User: The target is an acyl carrier protein from Streptomyces, and the site includes the serine of its Asp-Ser-Leu motif, which in this family carries the phosphopantetheine arm. The binder is a nanobody.

Target sequence: MEQNEILENILEFLAKMPGWRGEVTADTQVLDTGQLDSLGIITLMSYIEDSLKVSIPESEFRFERFSTPRSIADLVQENSDGPVVA

Starting nanobody: QVQLVESGGGLVQTGGSLRLSCAASGRTSSILIMGWFRQAPGKEREFVSSIIIRIGLTFYANSVKGRFTISRDNAKNTVYLQMNSLKAEDTAVYYCAAQAGPPGSGRYSQQAEYWGQGTQVTVSS

Predicted starting complex, target first:
């Protein structure tokens, strides 16, 4: 999945998330503004794993990786081409 | 299925510190998020801090950032709230909360929610 496609999926998902407020673009500081909280992160992680079929290692879940939809999409892309578990 | 027990509340002077503990028991392996909320008399319950148990990612209300620290001890199924530089407006009943179990069709939000009984924190000058 290409980064732009991932980004579009993330943006659409965030905008439709229950209780979401405000506009969201690729560079919106979603953590600093509080638009994305702990429940939002869990909901997003479920979407990434269940819908986008990408598994992200726990070591890569850092606060700064979730700062914007672009950084989230980068994180997803980096792990969509990761090593195949044998 | 999950029980939460808070401890560590009490009376403290402004500028002081307290550490709250929340021990979880029961189906603790299903817990996704643990956190703290507080409610002052006549006010609505408000978010204070939370931690995603699996990955250790922490969140704070703006009013407590830099003063409060949430941490976890997964071996004891316990989270802590270190409260420093306490102010009068921090006076409240502090509730531990947990989000457990797999999400239903409504995603993670409110699918399984457990609350402790609360512990009183009183900050006096």
């Amino acid at each position: 999945m290409e980064q732009n496609e991932i980004l579009e999926n993330i943006l659409e998902f965030l905008a439709k998330m229950p209780g979401w407020r405000g506009e969201v673009t690729a560079d919106t500081q979603v953590l600093d503004t509080g638009q994305l909280d702990s429940l939002g992160i869990i909901t997003l992680m479920s979407y990434i794993e269940d819908s986008l079929k990408v598994s992200i290692p726990e070591s890569e879940f850092r606060f700064e990786r979730f700062s914007t939809p672009r950084s989230i999409a980068d994180l997803v892309q980096e792990n969509s081409d990761g090593p195949v578990v044998a | 299925q999950v029980q939460l027990v808070e401890s560590g509340g009490g009376l403290v002077q402004t500028g002081g510190s307290l550490r709250l503990s929340c021990a979880a028991s029961g189906r603790t392996s299903s817990i996704l998020i643990m956190g703290w909320f507080r409610q002052a008399p006549g006010k609505e319950r408000e978010f204070v801090s939370s931690i995603i148990i699996r990955i250790g990612l922490t969140f704070y209300a703006n009013s407590v950032k830099g003063r409060f620290t949430i941490s976890r001890d997964n071996a004891k199924n316990t989270v802590y709230l270190q409260m420093n530089s306490l102010k009068a407006e921090d006076t409240a009943v502090y509730y531990c909360a947990a989000q457990a179990g797999p999400p239903g069709s409504g995603r993670y939000s409110q699918q399984a929610e457990y609350w402790g009984q609360g512990t009183q924190v009183t900050v006096s000058s």

How does the nanobody meet that serine?

Expert: Numbering sequentially along each chain, with no antibody scheme, it is target Ser38. Nanobody Ser50 hydrogen-bonds to it, while Ile33 in CDR1 and Ile52 and Phe59 in CDR2 surround it. Every structure and effect on binding here is computed, not measured.

User: What happens with nanobody edits Ile55Met and Tyr108Phe?

Expert: Ile55 in CDR2 rests on target Phe61, and Tyr108 in CDR3 on target Thr43. The mutant is predicted to bind far better and becomes the current lead. Met55 reaches target Ile41, Met45, Phe61 and Phe66, and Phe108 makes a backbone hydrogen bond to target Asp37. Nearby, nanobody Ser105 and Arg107 gain contacts with target Pro18 and Gly34, respectively. Flexible methionine may suit the hydrophobic patch, but neither edit can be credited alone.

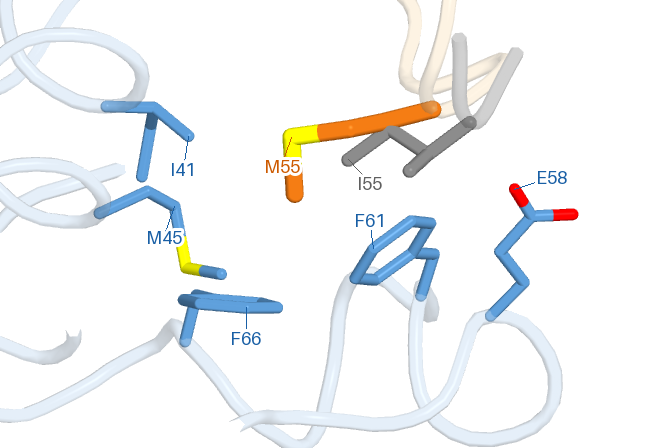
Ile55Met, with the old side chain gray, the new one orange, and target Ile41, Met45, Glu58, Phe61 and Phe66 blue. Each close-up shows one of several predicted models, with close polar atoms joined by dashes; a bond that most other predictions lack is treated as absent in the text.

User: With both carried forward, what about Ile52Pro?

Expert: Ile52 lies against target Ser38, Ile41 and Ile42. This mutant ranks lower than the current lead. Proline keeps Ser38 and Ile42 but loses Ile41; the cost may come more from its constraint on the CDR2 backbone than from that contact.

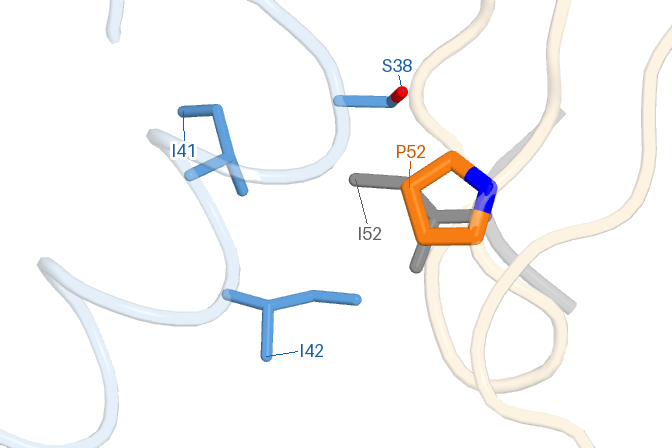
Ile52Pro beside target Ser38, Ile41 and Ile42.

User: And Thr58Gly with Phe59Val?

Expert: In CDR2, Thr58 grazes target Phe63, while Phe59 covers target Asp37, Ser38 and Ile41. The pair is expected to reduce affinity sharply. Gly58 has no lasting contact, and Val59 only brushes Ser38 and Ile41. Removing the ring probably uncovers the area around the serine, though glycine may also loosen the strand.

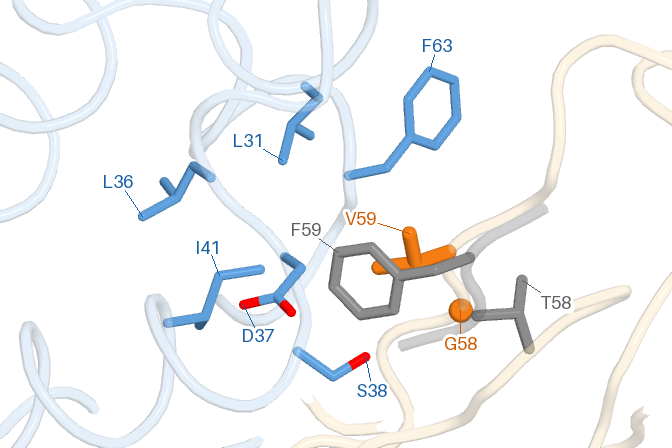
Thr58Gly and Phe59Val near target Asp37, Ser38, Ile41 and Phe63.

User: How does Phe108Ile fare?

Expert: Phe108 has the backbone hydrogen bond to target Asp37. The mutant scores far below the current lead. Ile108 makes no stable contact, and nanobody Ser105 and Arg107 let go of target Pro18 and Gly34. The ring may support a CDR3 shape that a beta-branched side chain cannot.

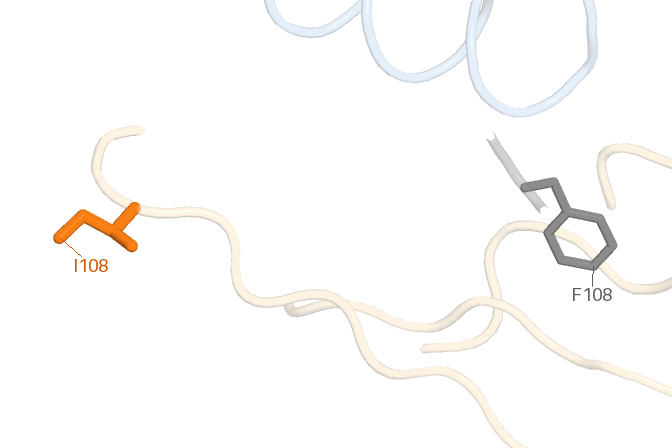
Phe108Ile, with the old binder laid onto the new pose and no target residue near enough to draw.

User: What of Ile33Tyr together with Met55Ile?

Expert: Ile33 touches target Ser38, Leu39 and Ile42, and Met55 touches target Ile41, Met45, Phe61 and Phe66. The combination is predicted to be strongly deleterious. The complex cannot be modelled reliably, so there are no new contacts to interpret, and this mutant alone cannot divide the blame.

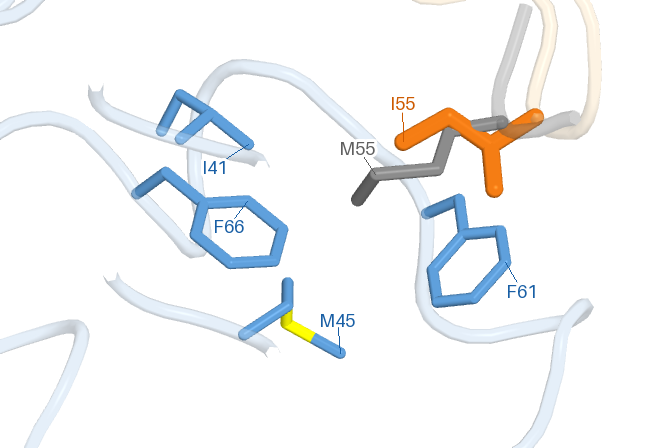
Met55Ile, laid onto the earlier design's pose, with target Ile41, Met45, Phe61 and Phe66.

User: What does Thr58Tyr do?

Expert: Thr58 is only just within reach of target Phe63. The mutant is predicted to bind worse. Tyrosine makes the same faint contact, so its ring adds no packing, and the contacts do not explain the drop.

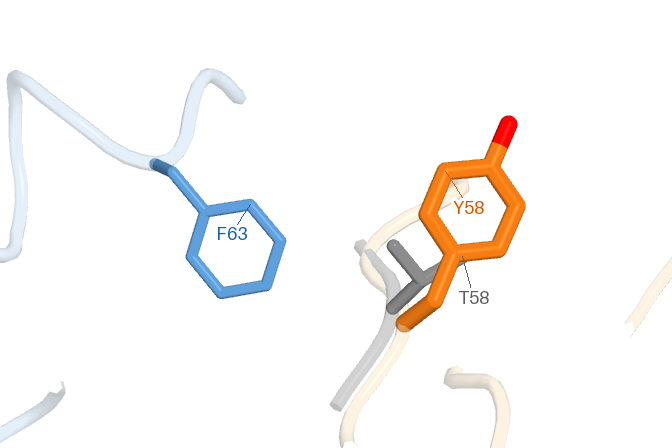
Thr58Tyr near target Phe63.

User: And Ile52His?

Expert: Ile52 sits on target Ser38, Ile41 and Ile42. With histidine the design ranks far lower. No dependable pose emerges, but a wider, polar ring is plausibly a poor fit against two isoleucines.

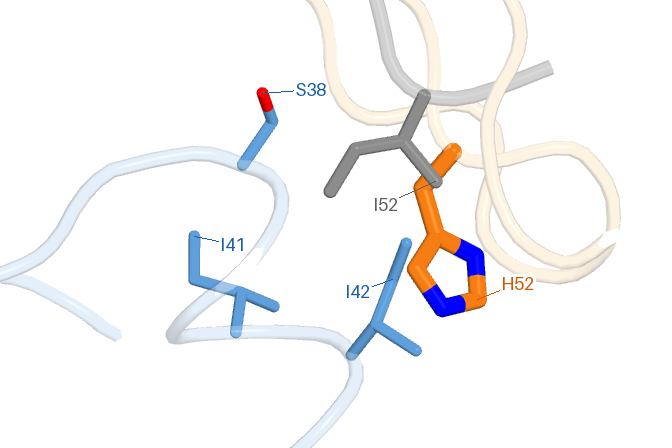
Ile52His with target Ser38, Ile41 and Ile42.

User: How about Gly106Ala in CDR3?

Expert: Gly106 skims target Pro18, Asp37, Leu39 and Gly40. The edit is expected to reduce affinity. Alanine retains only a light touch on Leu39. Glycine may let the loop turn close to the surface in a way that even a methyl group hinders.

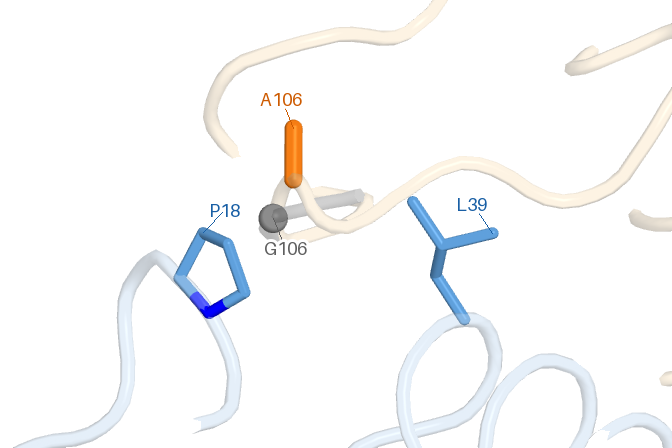
Gly106Ala beside target Pro18 and Leu39.

User: What about Ile33Tyr by itself?

Expert: Ile33 nestles against target Ser38, Leu39 and Ile42. The mutant scores far below the current lead, and again its placement is unreliable. Tyrosine is probably too bulky here. This edit could account for the earlier result with Met55Ile, which therefore says little about position 55.

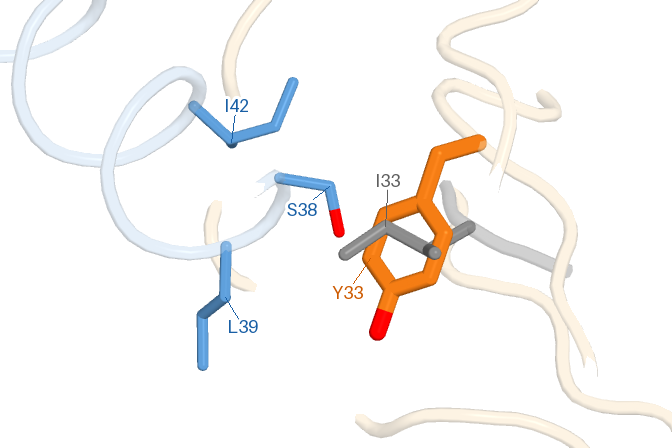
Ile33Tyr with target Ser38, Leu39 and Ile42.

User: What is the prediction for Leu57Phe?

Expert: Leu57 in CDR2 contacts target Arg62 and Phe66. The edit is expected to enhance affinity, and this mutant becomes the current lead. Phe57 keeps both partners and adds target Ile41, Phe61 and Phe63, so its ring likely fills this aromatic patch more fully. Nanobody Arg54 also switches its salt bridge from target Glu49 to Glu58.

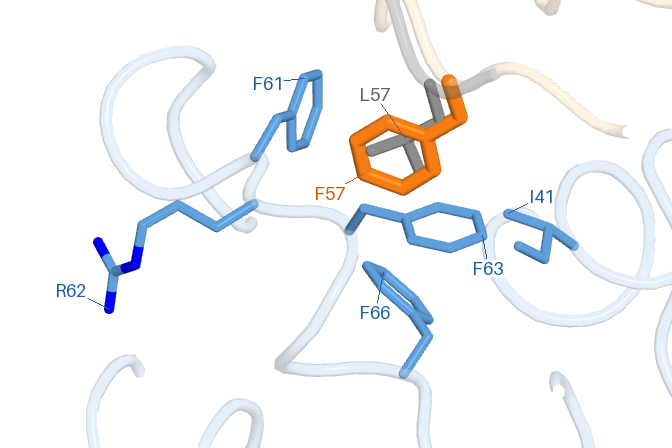
Leu57Phe among target Ile41, Phe61, Arg62, Phe63 and Phe66.

User: From there, what do Phe57Leu and Ser105Asp do?

Expert: Phe57 spans the patch just described, and Ser105 leans on target Pro18. The mutant ranks lower. Leu57 is back to target Arg62 and Phe66 alone, while Asp105 still meets Pro18. Undoing the previous edit could explain the loss, leaving the effect of aspartate uncertain.

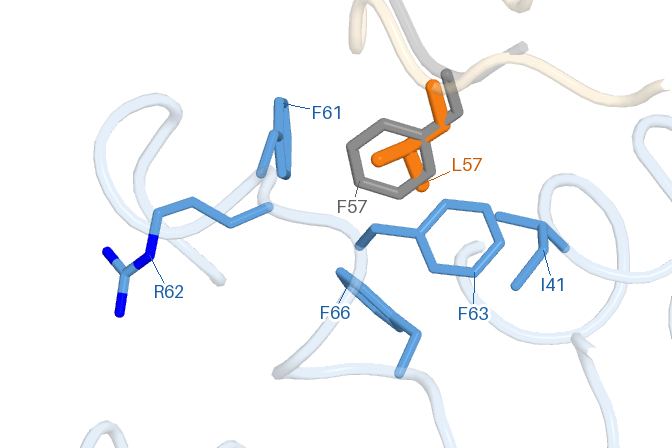
Phe57Leu among target Ile41, Phe61, Arg62, Phe63 and Phe66.

User: And Arg54Lys with Phe108Val?

Expert: Arg54 pairs with target Glu58 and rests on target Phe61; Phe108 has its backbone bond to target Asp37. Together the edits are predicted to be deleterious. Lys54 hardly reaches Glu58, Val108 only grazes target Thr43, and CDR3 loses contacts with target Pro18, Gly34 and Leu39. The loop changes resemble those with Phe108Ile, but the lost salt bridge may contribute too.

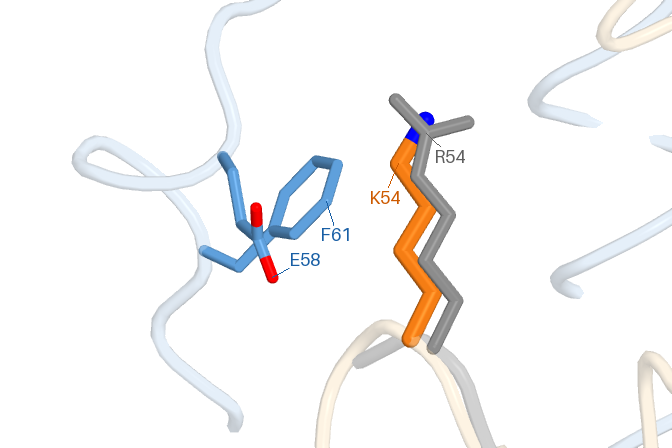
Arg54Lys near target Glu58 and Phe61.

User: How does Ile52Phe compare?

Expert: Ile52 still adjoins target Ser38, Ile41 and Ile42. The mutant is predicted to bind far worse, and it yields no trustworthy arrangement of the complex. Since nonpolar phenylalanine fares like histidine, bulk seems a likelier problem than polarity.

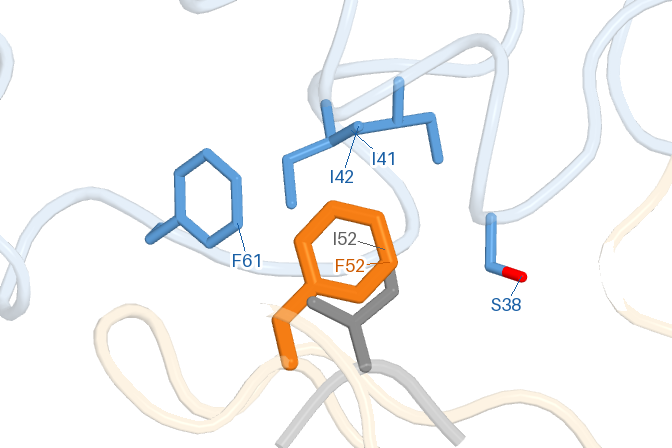
Ile52Phe with target Ser38, Ile41, Ile42 and Phe61.

User: What about Gln99Leu?

Expert: Gln99 in CDR3 makes glancing contact with target Leu39. This mutant scores above the current lead and replaces it. Leu99 now packs against Leu39, probably because a hydrocarbon side chain suits that nonpolar neighbour better than an amide does.

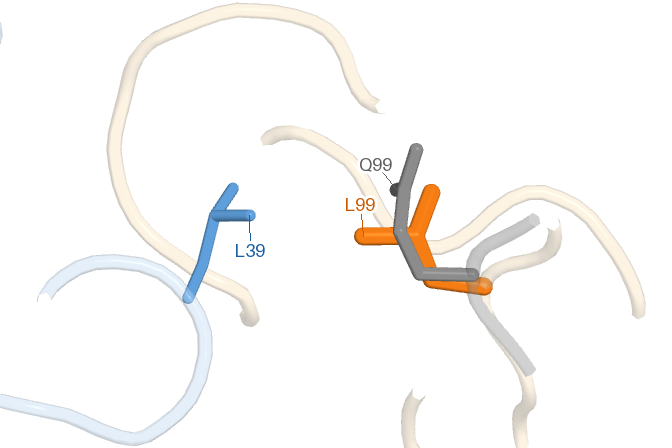
Gln99Leu beside target Leu39.

User: And Arg107Ser?

Expert: Arg107 lies along target Gly19 and Asp37 and hydrogen-bonds to the backbone of target Gly34 and Gln35, though it is near the like-charged target Arg21. The edit is expected to reduce affinity. Serine merely brushes target Asp37 and Leu39. Arginine's reach and hydrogen bonds apparently outweigh any repulsion.

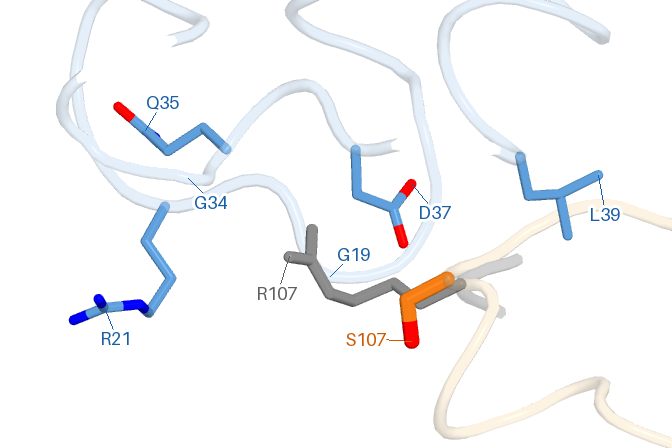
Arg107Ser with target Gly19, Arg21, Gly34, Gln35, Asp37 and Leu39.

User: What happens with Ile52Val?

Expert: Ile52 contacts target Ser38, Ile41 and Ile42. The edit is predicted to be about neutral, and the current lead keeps isoleucine. Valine holds Ser38 and Ile42 and gives up Ile41, just as proline does. That suggests the Ile41 contact is dispensable if the residue stays compact and leaves the backbone undisturbed.

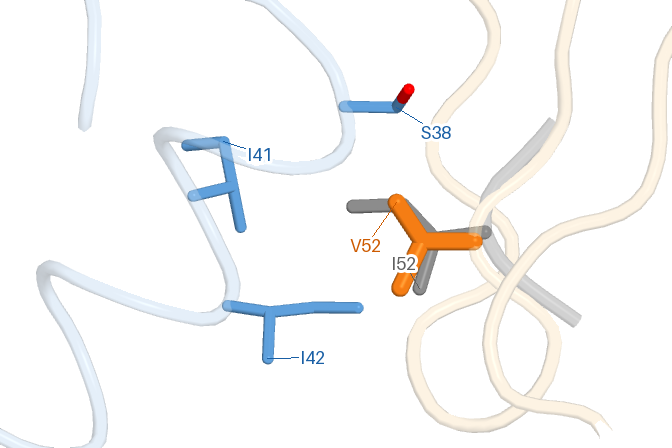
Ile52Val beside target Ser38, Ile41 and Ile42.

User: How about Phe57Trp with Leu99Ser?

Expert: Phe57 meets target Ile41, Phe61, Arg62, Phe63 and Phe66, and Leu99 meets target Leu39. The mutant ranks far lower. Trp57 keeps the same partners, but Ser99 has no persistent contact, and nanobody Pro103 shifts from target Leu39 to Ile42. Uncovering Leu39 is a plausible cause, although crowding by tryptophan cannot be excluded.

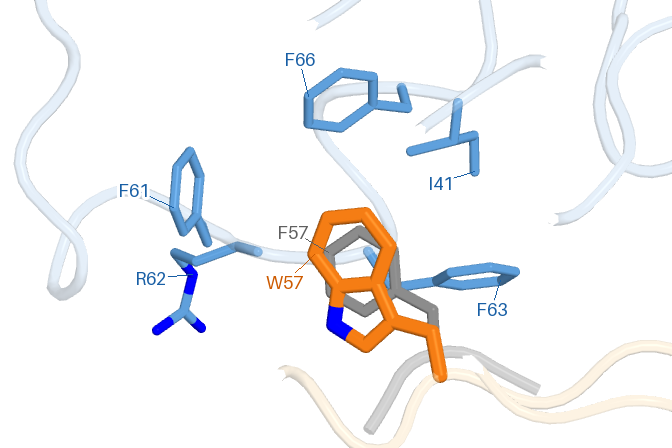
Phe57Trp among target Ile41, Phe61, Arg62, Phe63 and Phe66.

User: And Pro103Asn?

Expert: Pro103 in CDR3 rests on target Leu39. The mutant scores about level with the current lead and is not carried forward. Asparagine finds no steady partner, so the proline's contact appears to matter little.

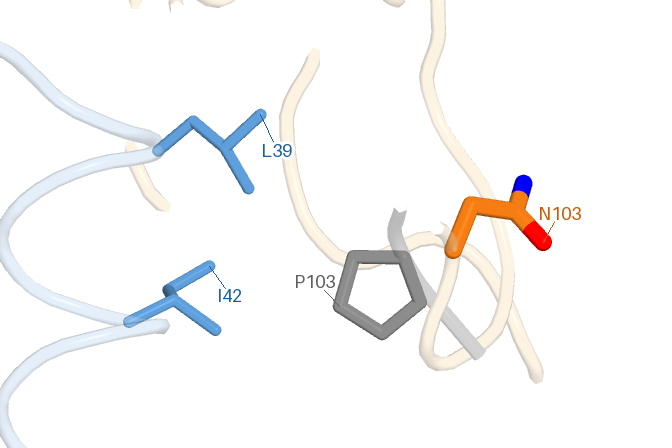
Pro103Asn near target Leu39 and Ile42.

User: Which design is best overall?

Expert: It carries Ile55Met, Leu57Phe, Gln99Leu and Tyr108Phe. It is predicted to bind far better than the starting nanobody, and its interface is modelled with confidence.

Final sequence: QVQLVESGGGLVQTGGSLRLSCAASGRTSSILIMGWFRQAPGKEREFVSSIIIRMGFTFYANSVKGRFTISRDNAKNTVYLQMNSLKAEDTAVYYCAALAGPPGSGRFSQQAEYWGQGTQVTVSS

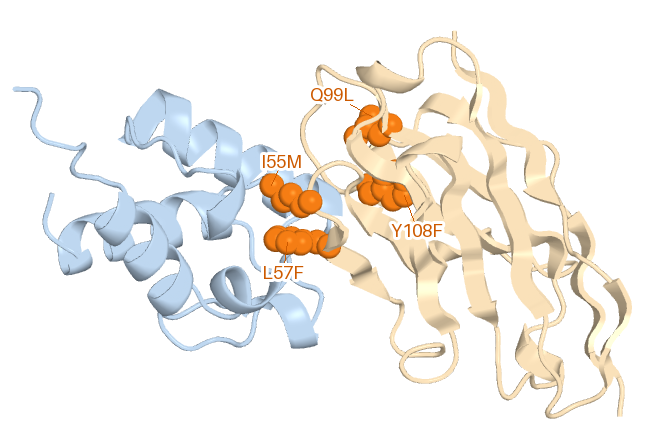
The whole final complex, with the target pale blue, the binder pale orange, and side chains that differ from the start as orange spheres.

User: What does this target want from a binder?

Expert: The predictions favor close nonpolar packing around target Ser38, which hydrogen-bonds to nanobody Ser50. On the nanobody, that means isoleucine at 33, isoleucine or valine at 52, and probably an aromatic ring at 59. They also favor phenylalanine at 57 against target Phe61, Phe63 and Phe66, and leucine at 99 against target Leu39. Nanobody Met55 and Phe108 are favored as a pair, the first lying on target Ile41 and Phe61, the second perhaps shaping CDR3.

Among polar contacts, they favor arginine at 107 for the backbone of target Gly34 and Gln35. Nanobody Arg54 pairs with target Glu58, though its own contribution is uncertain.

They argue against aromatic rings at nanobody positions 33 and 52, proline at 52, tyrosine at 58, alanine in place of Gly106, serine at 107, and beta-branched side chains at 108.